Student: The target is a 4'-phosphopantetheinyl transferase domain-containing protein.

Target sequence: MPVVFNINIDDDTTLSVWKIEETEAQLMAGLQLKQHELDFISSLNNGKRLLHWLSTRVLLRTMLNTSEYIDCQMDEHGKPYLPNSDYHISFSHSYDYAAVMIGKAKKVGVDIELIKHKIKSIKHKFLSDAELAQKQIGDNINGLYVCWCAKEAIYKWNGRKGLEFKQDIHIKPFKLKDDGILTAVVDLPEGPRELDVRYFKTDDGYMLGYVVA

Starting minibinder: GLAYVLRKVAEFKANGGTLKHRRAARRAILAMLRELRAAPDANSPETQALIQFLVDLYYAVDDAPGESEHPPEKSGISSIDYLLQRDEREQQQQ

Here is the predicted structure of the unmutated complex.
């Protein structure tokens, strides 16, 4: 399993990104699945969905470095969690990649996306006019994907279904780099929250964004 | 003010939890929260009690059944593709 990117962000927080080269059978052999999980995955009937589900769980097992059963569940908001652990976790997958982020002291969020022109047709759905007026965002597909991955990472960090990209997450002006950081203000009912999101573009055309806070 | 917020929440409930009405209710609540926190009396017990009421109301609206921004977990559709499909439906209904 070739891990393309692994970073210890701090003593309690790790991000790993894995380029998926294994078959489903190879990934299954690396997991301890109980019957309810086998029943769930038997319902996954198309595309890369099973491959991605298995890949994130194998990567998580590698990061936790355990031979024990990992009880990974989904809450009512669709966020993955470990009921028998104090780890916060975040999953992402896109085409050839799986990404997993774990953190003990802080919440985490990660997103990886293959860069495709189709994002241009929905840019007004997730970005405000003020955000789009920034030339590095509105005129640049990489800027659109940095913003998308940042807002997805923040959404996963927050962990609730109701957070809306355009209305609730406001990206401050930033200078677009291949590997950089941006700041966003998130409108929460407890008050506005300022978050830093790190991002980078892979050599083969993926954008990764992640947050720990 | 508060009457406007409560009307938007009532409209959300009356219209079966559409995404449009949920957004309107959430925006109204957040706008009032910003005003209350910027007010000179923001730290008064009365204003703090109203802030807490609106925070609770926000999460009640947020947790209510209805349409959501992101695809259902088991759909198999990427978030970008989900937004593309929803955008097409919304344009056809205009």
């Amino acid at each position: 399993m070739p891990v393309v990117f692994n970073i210890n962000i701090d003593d309690d927080t790790t991000l790993s990104v894995w380029k998926i080269e294994e078959t489903e059978a190879q990934l299954m052999a690396g997991l301890q699945l109980k019957q309810h999980e086998l029943d769930f995955i038997s319902s996954l009937n198309n595309g890369k969905r099973l491959l991605h589900w298995l890949s994130t769980r194998v990567l998580l097992r590698t990061m936790l470095n355990t031979s024990e059963y990992i009880d990974c569940q989904m809450d009512e908001h669709g966020k993955p969690y470990l009921p028998n652990s104090d780890y916060h976790i975040s999953f992402s997958h896109s085409y050839d990649y799986a990404a997993v982020m774990i953190g003990k002291a802080k919440k985490v969020g990660v997103d990886i996306e293959l860069i495709k022109h189709k994002i241009k047709s929905i840019k007004h759905k997730f970005l405000s006019d003020a955000e789009l007026a920034q030339k590095q965002i509105g005129d640049n597909i990489n800027g659109l994907y940095v913003c998308w991955c940042a807002k997805e990472a923040i959404y996963k960090w927050n962990g609730r279904k109701g957070l809306e990209f355009k209305q609730d997450i406001h990206i401050k002006p930033f200078k677009l780099k291949d590997d950089g950081i941006l700041t966003a203000v998130v409108d929460l009912p407890e008050g506005p929250r300022e978050l830093d999101v790190r991002y980078f573009k892979t050599d083969d055309g993926y954008m990764l964004g992640y947050v720990v806070a | 003010g508060l009457a406007y917020v409560l009307r938007k929440v009532a409209e959300f409930k009356a219209n079966g939890g559409t995404l449009k009405h949920r957004r309107a209710a959430r925006r109204a609540i957040l706008a009032m929260l910003r005003e209350l926190r910027a007010a000179p009396d923001a730290n008064s017990p009365e204003t703090q009690a109203l802030i807490q009421f609106l925070v609770d109301l926000y999460y009640a609206v947020d947790d209510a059944p209805g349409e959501s921004e992101h695809p259902p977990e088991k759909s198999g559709i990427s978030s970008i593709d989900y937004l593309l499909q929803r955008d097409e439906r919304e344009q056809q209904q205009q």

Nothing here is measured; structures and outcomes alike come from a prediction model.

Is the L83->V + L84->H variant a poorer binder than the starting design?

Tutor: No, it is predicted to be about equivalent. In the binder's fourth helix, V83 still rests against target I122 and W148 and adds K125, while H84 keeps the leucine's partners, K118 and I122. Binder S79 loses its packing against W148. The start remains the working design.

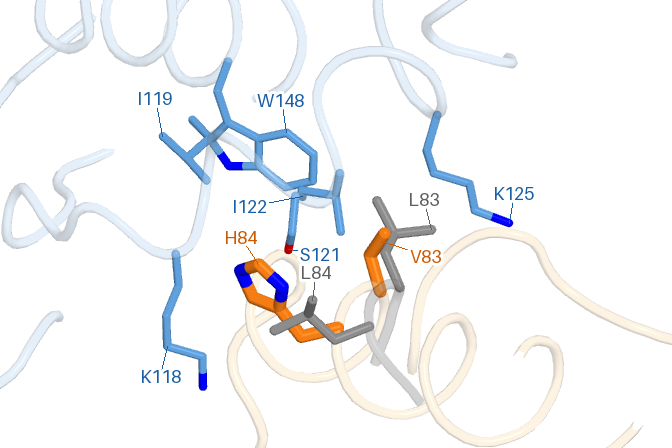
Binder swaps L83->V + L84->H, with old side chains gray, new ones orange, and target residues, including K118, I122 and W148, blue. Here and below, any dashes link polar atoms that lie close in one sampled model; the description keeps to bonds found in a majority of the models.

Student: What happens to binding if I introduce I80->L?

Tutor: Predicted binding stays put. The leucine keeps target Y145 and W148 and trades K118 and I122 for E113 and I119. This largely hydrophobic patch seems to accept either branching pattern.

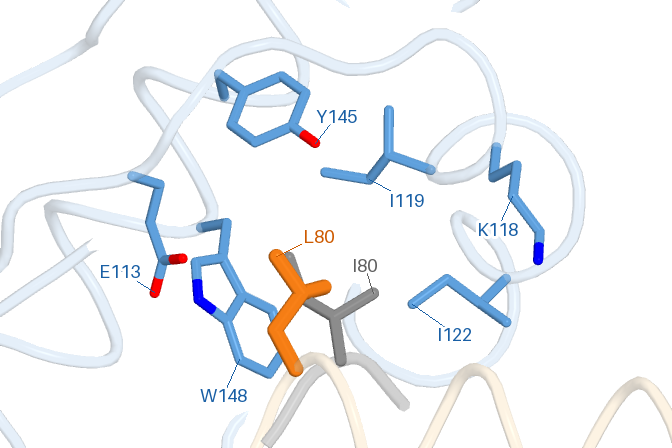
Binder I80->L among target I119, I122, Y145 and W148.

Student: Would R27->H be a gain or a loss?

Tutor: Neither, in the model. In the second helix, histidine replaces a salt bridge to target D168 with a hydrogen bond, which may partly compensate. It still touches Q167 but no longer bonds to that residue's backbone.

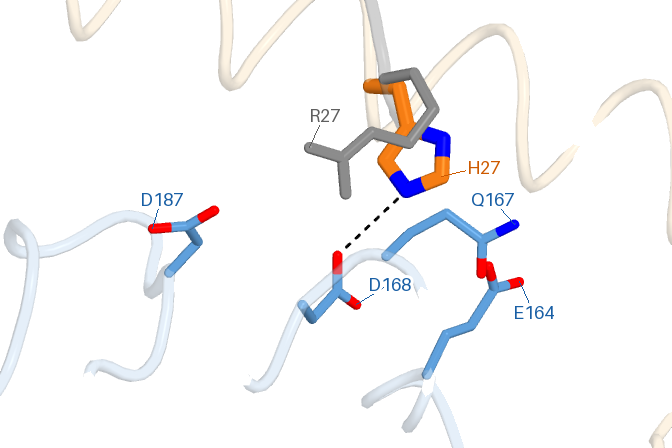
Binder R27->H beside target Q167 and D168.

Student: Does R26->S + K74->E tighten or loosen the modelled complex?

Tutor: Neither; it holds about as well. The short serine gives up the arginine's contacts with target G162 and E164, including a salt bridge. In the binder's loop, position 74 exchanges a backbone hydrogen bond to target R49 for packing against F40 and M74. These changes may be minor, or may cancel.

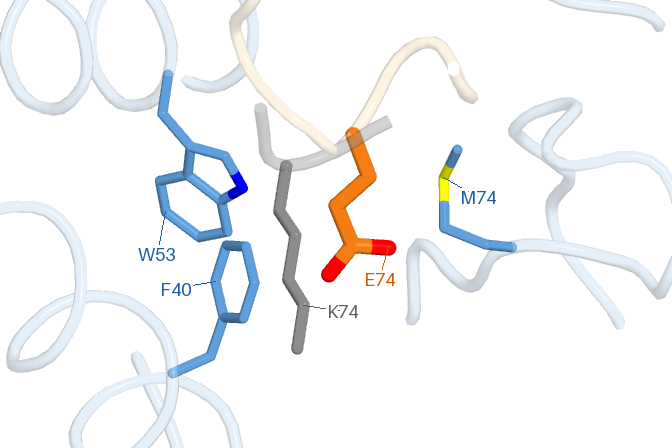
Binder K74->E near target F40, W53 and M74, with the old binder laid onto the new pose.

Student: Should L30->K + D63->E raise or lower binding?

Tutor: Neither is expected. In the second helix, L30 only grazes the target, whereas K30 pairs with target D168 and hydrogen-bonds to the backbone of D187. In the third helix, E63 keeps the salt bridge to target R160, but binder D62 loses its own, possibly offsetting a benefit.

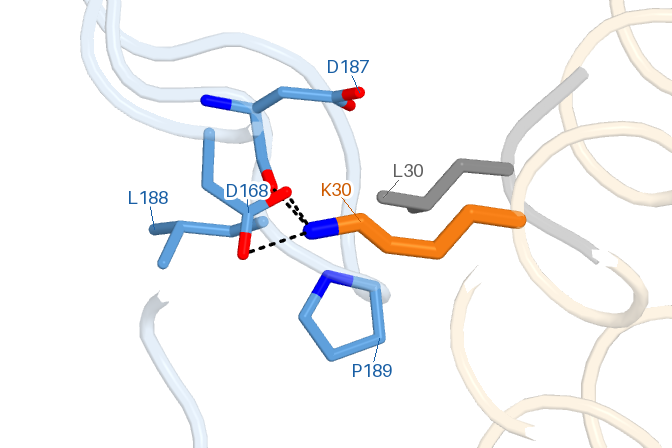
Binder L30->K facing target D168, D187 and P189.

Student: Is the E73->D variant a poorer binder than the working design?

Tutor: No, the prediction puts them level. The shorter loop residue loses contact with target M74, and its backbone stops bonding to R49. Meanwhile, binder S78 gains a hydrogen bond to target E113.

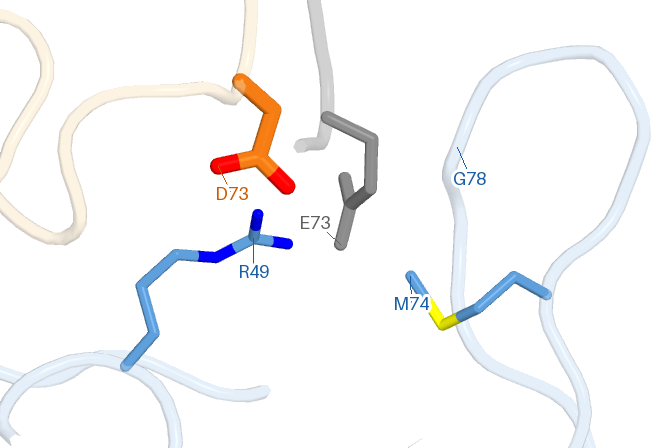
Binder E73->D with target R49 and M74.

Student: Suppose I introduce R37->K + Y59->I. What happens?

Tutor: Predicted binding decreases sharply. Binder R37 ordinarily hydrogen-bonds to the backbone of target P189 and E190, while binder Y59 lies against R160, P189 and E190 and bonds to E190. The model cannot place the variant reliably, so there are no new contacts to interpret, and neither swap can be blamed alone.

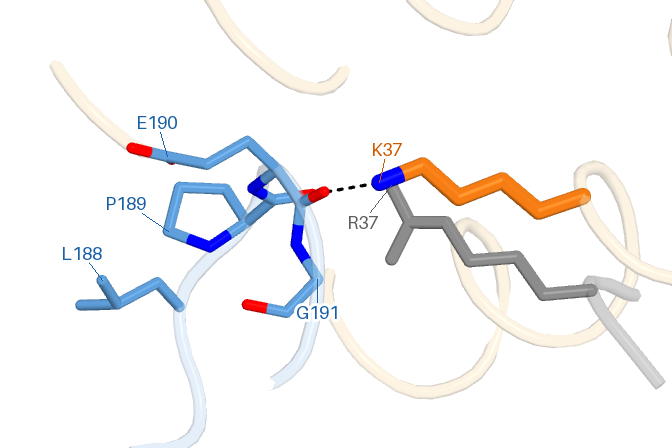
Binder R37->K near target P189 and E190.

Student: Would L30->K + H70->R be a gain or a loss?

Tutor: A predicted gain, and this becomes the working design. K30 again engages target D168 and D187. In the loop, H70 touches target Y155 and F165; R70 keeps Y155 and forms a salt bridge with E152. Both swaps bring positive charge to acidic partners. Since K30 gives no net benefit alongside E63, the arginine may matter more, but this step cannot separate them.

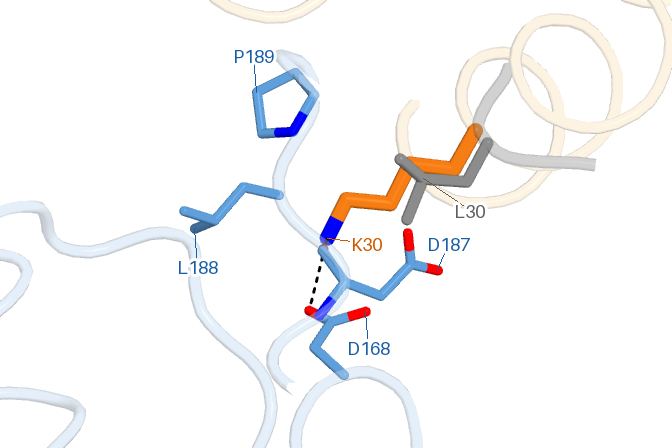
Binder L30->K beside target D168, D187, L188 and P189.

Student: In the model, does I80->L + E88->D tighten or loosen the complex?

Tutor: Neither. L80 stays against target I119, Y145 and W148, exchanging I122 for E113. D88, though shorter than glutamate, preserves the salt bridge to target K118, so the chemistry changes little.

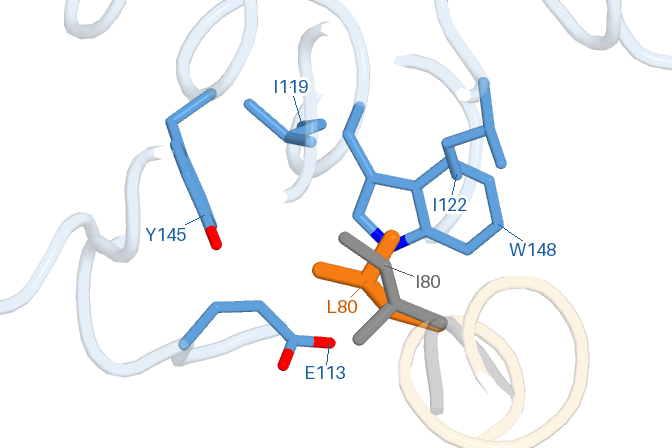
Binder I80->L with target E113, I119, Y145 and W148.

Student: Would D62->K + I80->F be expected to raise or lower binding?

Tutor: Lower it, most likely, and by a lot. Binder D62 pairs with target R160; lysine makes new contacts along that loop but puts positive charge beside positive charge. F80 keeps target I119, I122 and W148, losing Y145 and adding K118. Charge repulsion, the bulky ring or both could be responsible.

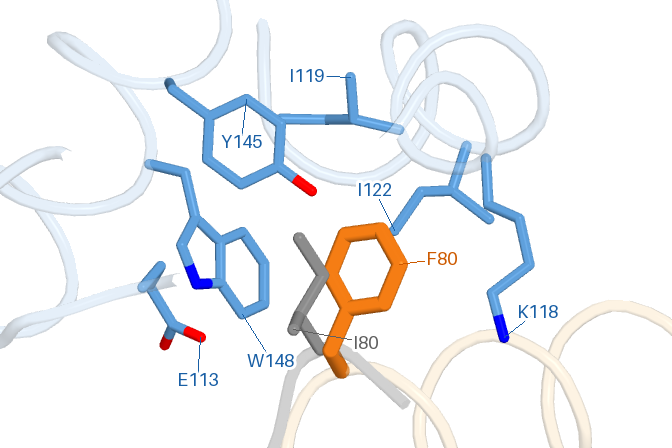
Binder I80->F among target K118, I122, Y145 and W148.

Student: Is the R37->S + Y59->D variant a poorer binder than the working design?

Tutor: Yes, far poorer by prediction. S37 loses the backbone bonds to target P189 and E190. D59 gains a salt bridge to R160 but abandons the tyrosine's contacts with P189 and E190, and binder V55 also comes away from P189. A new charge pair apparently cannot replace the grip on this target loop.

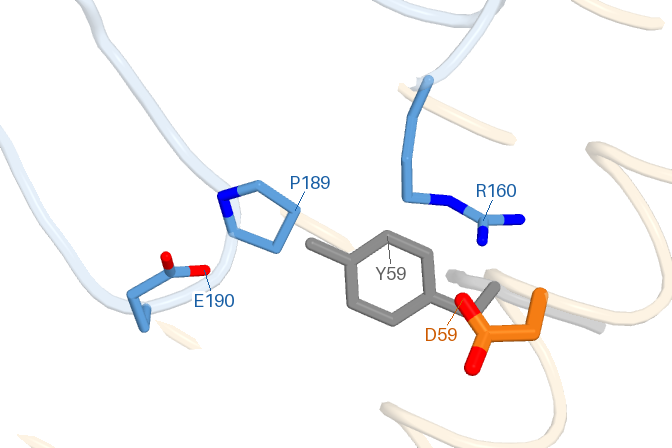
Binder Y59->D beside target R160, P189 and E190.

Student: What happens to binding with K74->D?

Tutor: It stays put in the model. The lysine lies against target F40 and L44, whereas aspartate meets W53 and M74 and pairs with R57. This loop position seems to find partners with either charge.

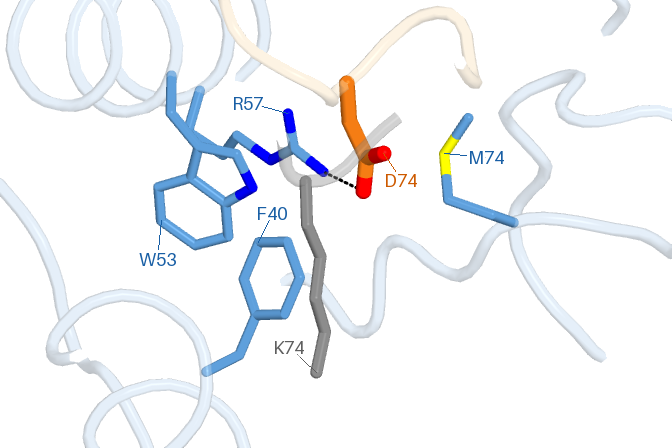
Binder K74->D near target F40, W53, R57 and M74, with the old binder overlaid on the new pose.

Student: Would I80->L alone be a gain or a loss on this working design?

Tutor: Neither one, as computed. Leucine again keeps target I119, Y145 and W148 and trades I122 for E113, consistent with a site that takes either aliphatic side chain. I80 stays.

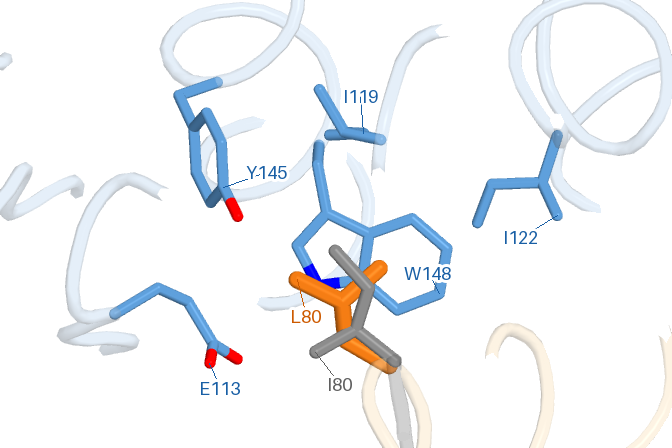
Binder I80->L surrounded by target E113, I119, I122, Y145 and W148.

Student: Does S79->Y tighten or loosen the modelled complex?

Tutor: It tightens the modelled complex, so Y79 joins K30 and R70 in the working design. Serine only brushes target W148 and E152, while tyrosine packs against W148. Covering that tryptophan with an aromatic ring plausibly explains the gain, which comes even though binder D87 loses its salt bridge to target K125.

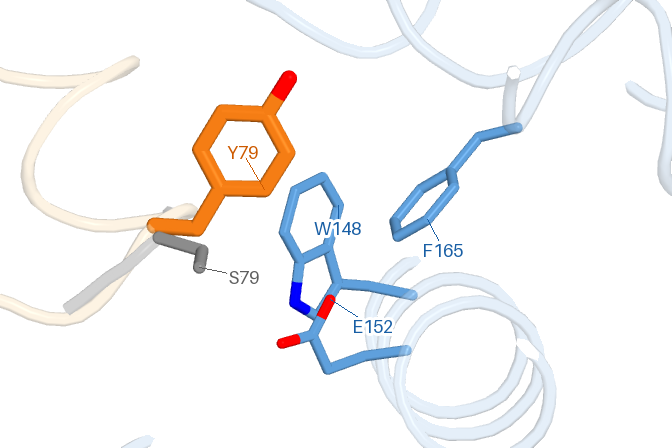
Binder S79->Y near target W148, E152 and F165.

Student: Would R70->L be expected to raise or lower binding?

Tutor: Lower it, most likely. The salt bridge to target E152 and the packing against Y155 both disappear, and leucine finds no lasting partner. This single swap suggests that a long, positive side chain suits the site better than a compact hydrophobic one. R70 stays.

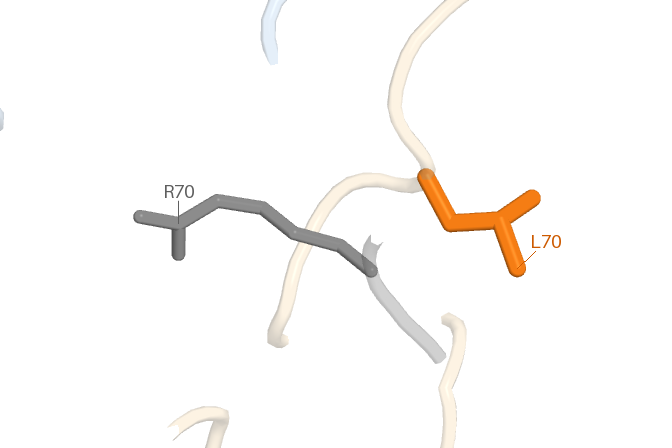
Binder R70->L, with the old binder laid onto the new pose.

Student: Is the L33->D + S75->A variant a poorer binder than the working design?

Tutor: Yes, it is predicted to be poorer. Binder L33 rests on target P189, which aspartate hardly reaches, while the backbone of A75 gains a hydrogen bond to target N46. Replacing nonpolar cover on the proline with a charge is the likelier cause, though the swaps come together.

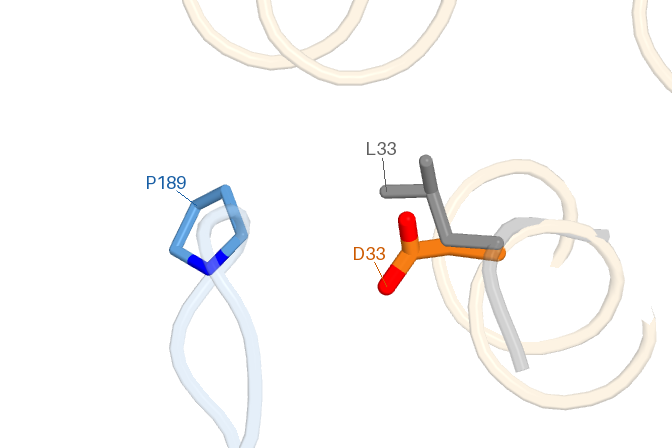
Binder L33->D beside target P189.

Student: If I introduce R37->V + L84->Q, what happens?

Tutor: Predicted binding stays about the same. V37 loses the bonds to target P189 and E190, and Q84 keeps I122 but leaves K118. Since R37 is dispensable here, the large losses when positions 37 and 59 change together probably owe more to Y59, although it is never swapped alone.

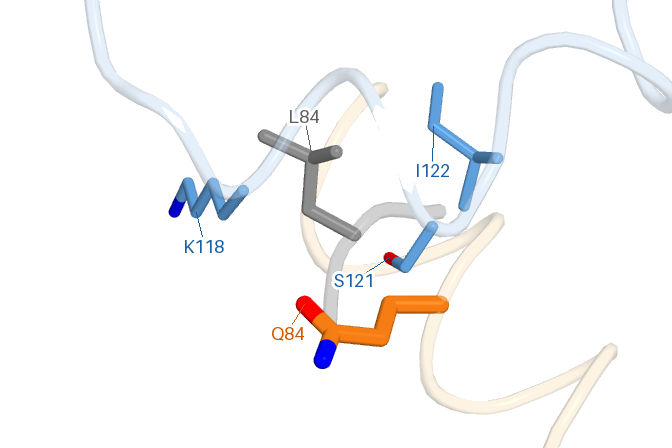
Binder L84->Q near target K118, S121 and I122, with the old binder overlaid on the new pose.

Student: Would E88->D be a gain or a loss?

Tutor: Neither, by prediction. Aspartate gives up packing against target K118 but retains the salt bridge, so either acid appears to serve. E88 stays.

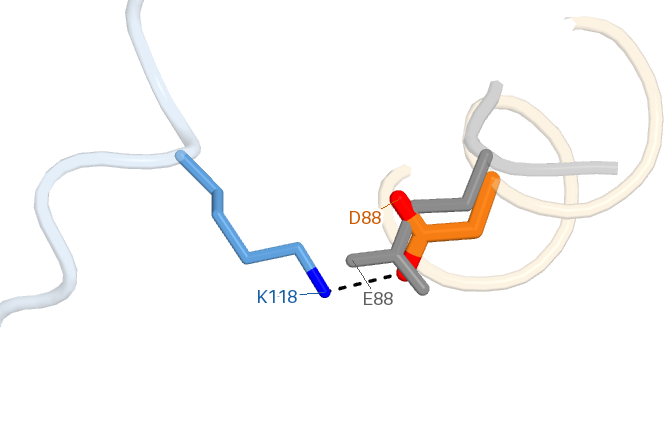
Binder E88->D beside target K118.

Student: Which design ranks best overall?

Tutor: The one carrying L30->K + H70->R + S79->Y. It is predicted to bind far better than the start, and its interface is modelled with confidence.

Its sequence: GLAYVLRKVAEFKANGGTLKHRRAARRAIKAMLRELRAAPDANSPETQALIQFLVDLYYAVDDAPGESERPPEKSGISYIDYLLQRDEREQQQQ

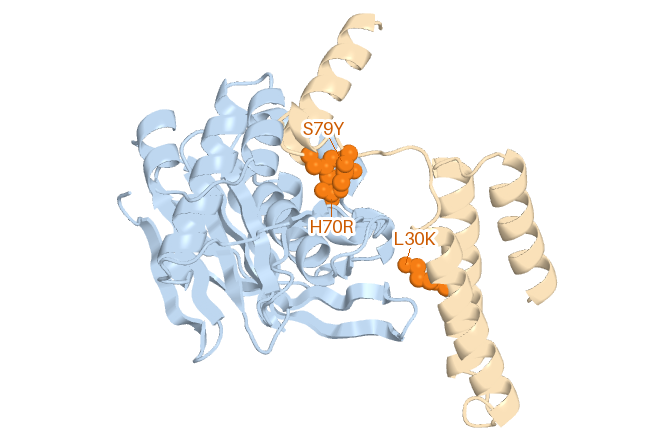
The whole final complex, with the target pale blue, the binder pale orange, and side chains that differ from the start as orange spheres.

Student: What does this target want from a binder?

Tutor: The predictions favor nonpolar cover on two patches. Around target W148, they favor tyrosine at binder position 79, with isoleucine or leucine at 80. Around target P189, they favor keeping binder L33 and Y59, alongside V55 and Y58, though that evidence comes from paired swaps.

They also favor matched charges: arginine at binder 70 for target E152, and, less certainly, lysine at 30 for D168 and an acid at 62 for R160. Binder positions 26, 27, 37, 63, 73, 74, 83, 84 and 88 each accept at least one alternative in the model.

Avoid leucine at 70. The paired swaps also argue against aspartate at 33, against replacing the tyrosine at 59, and against combining lysine at 62 with phenylalanine at 80.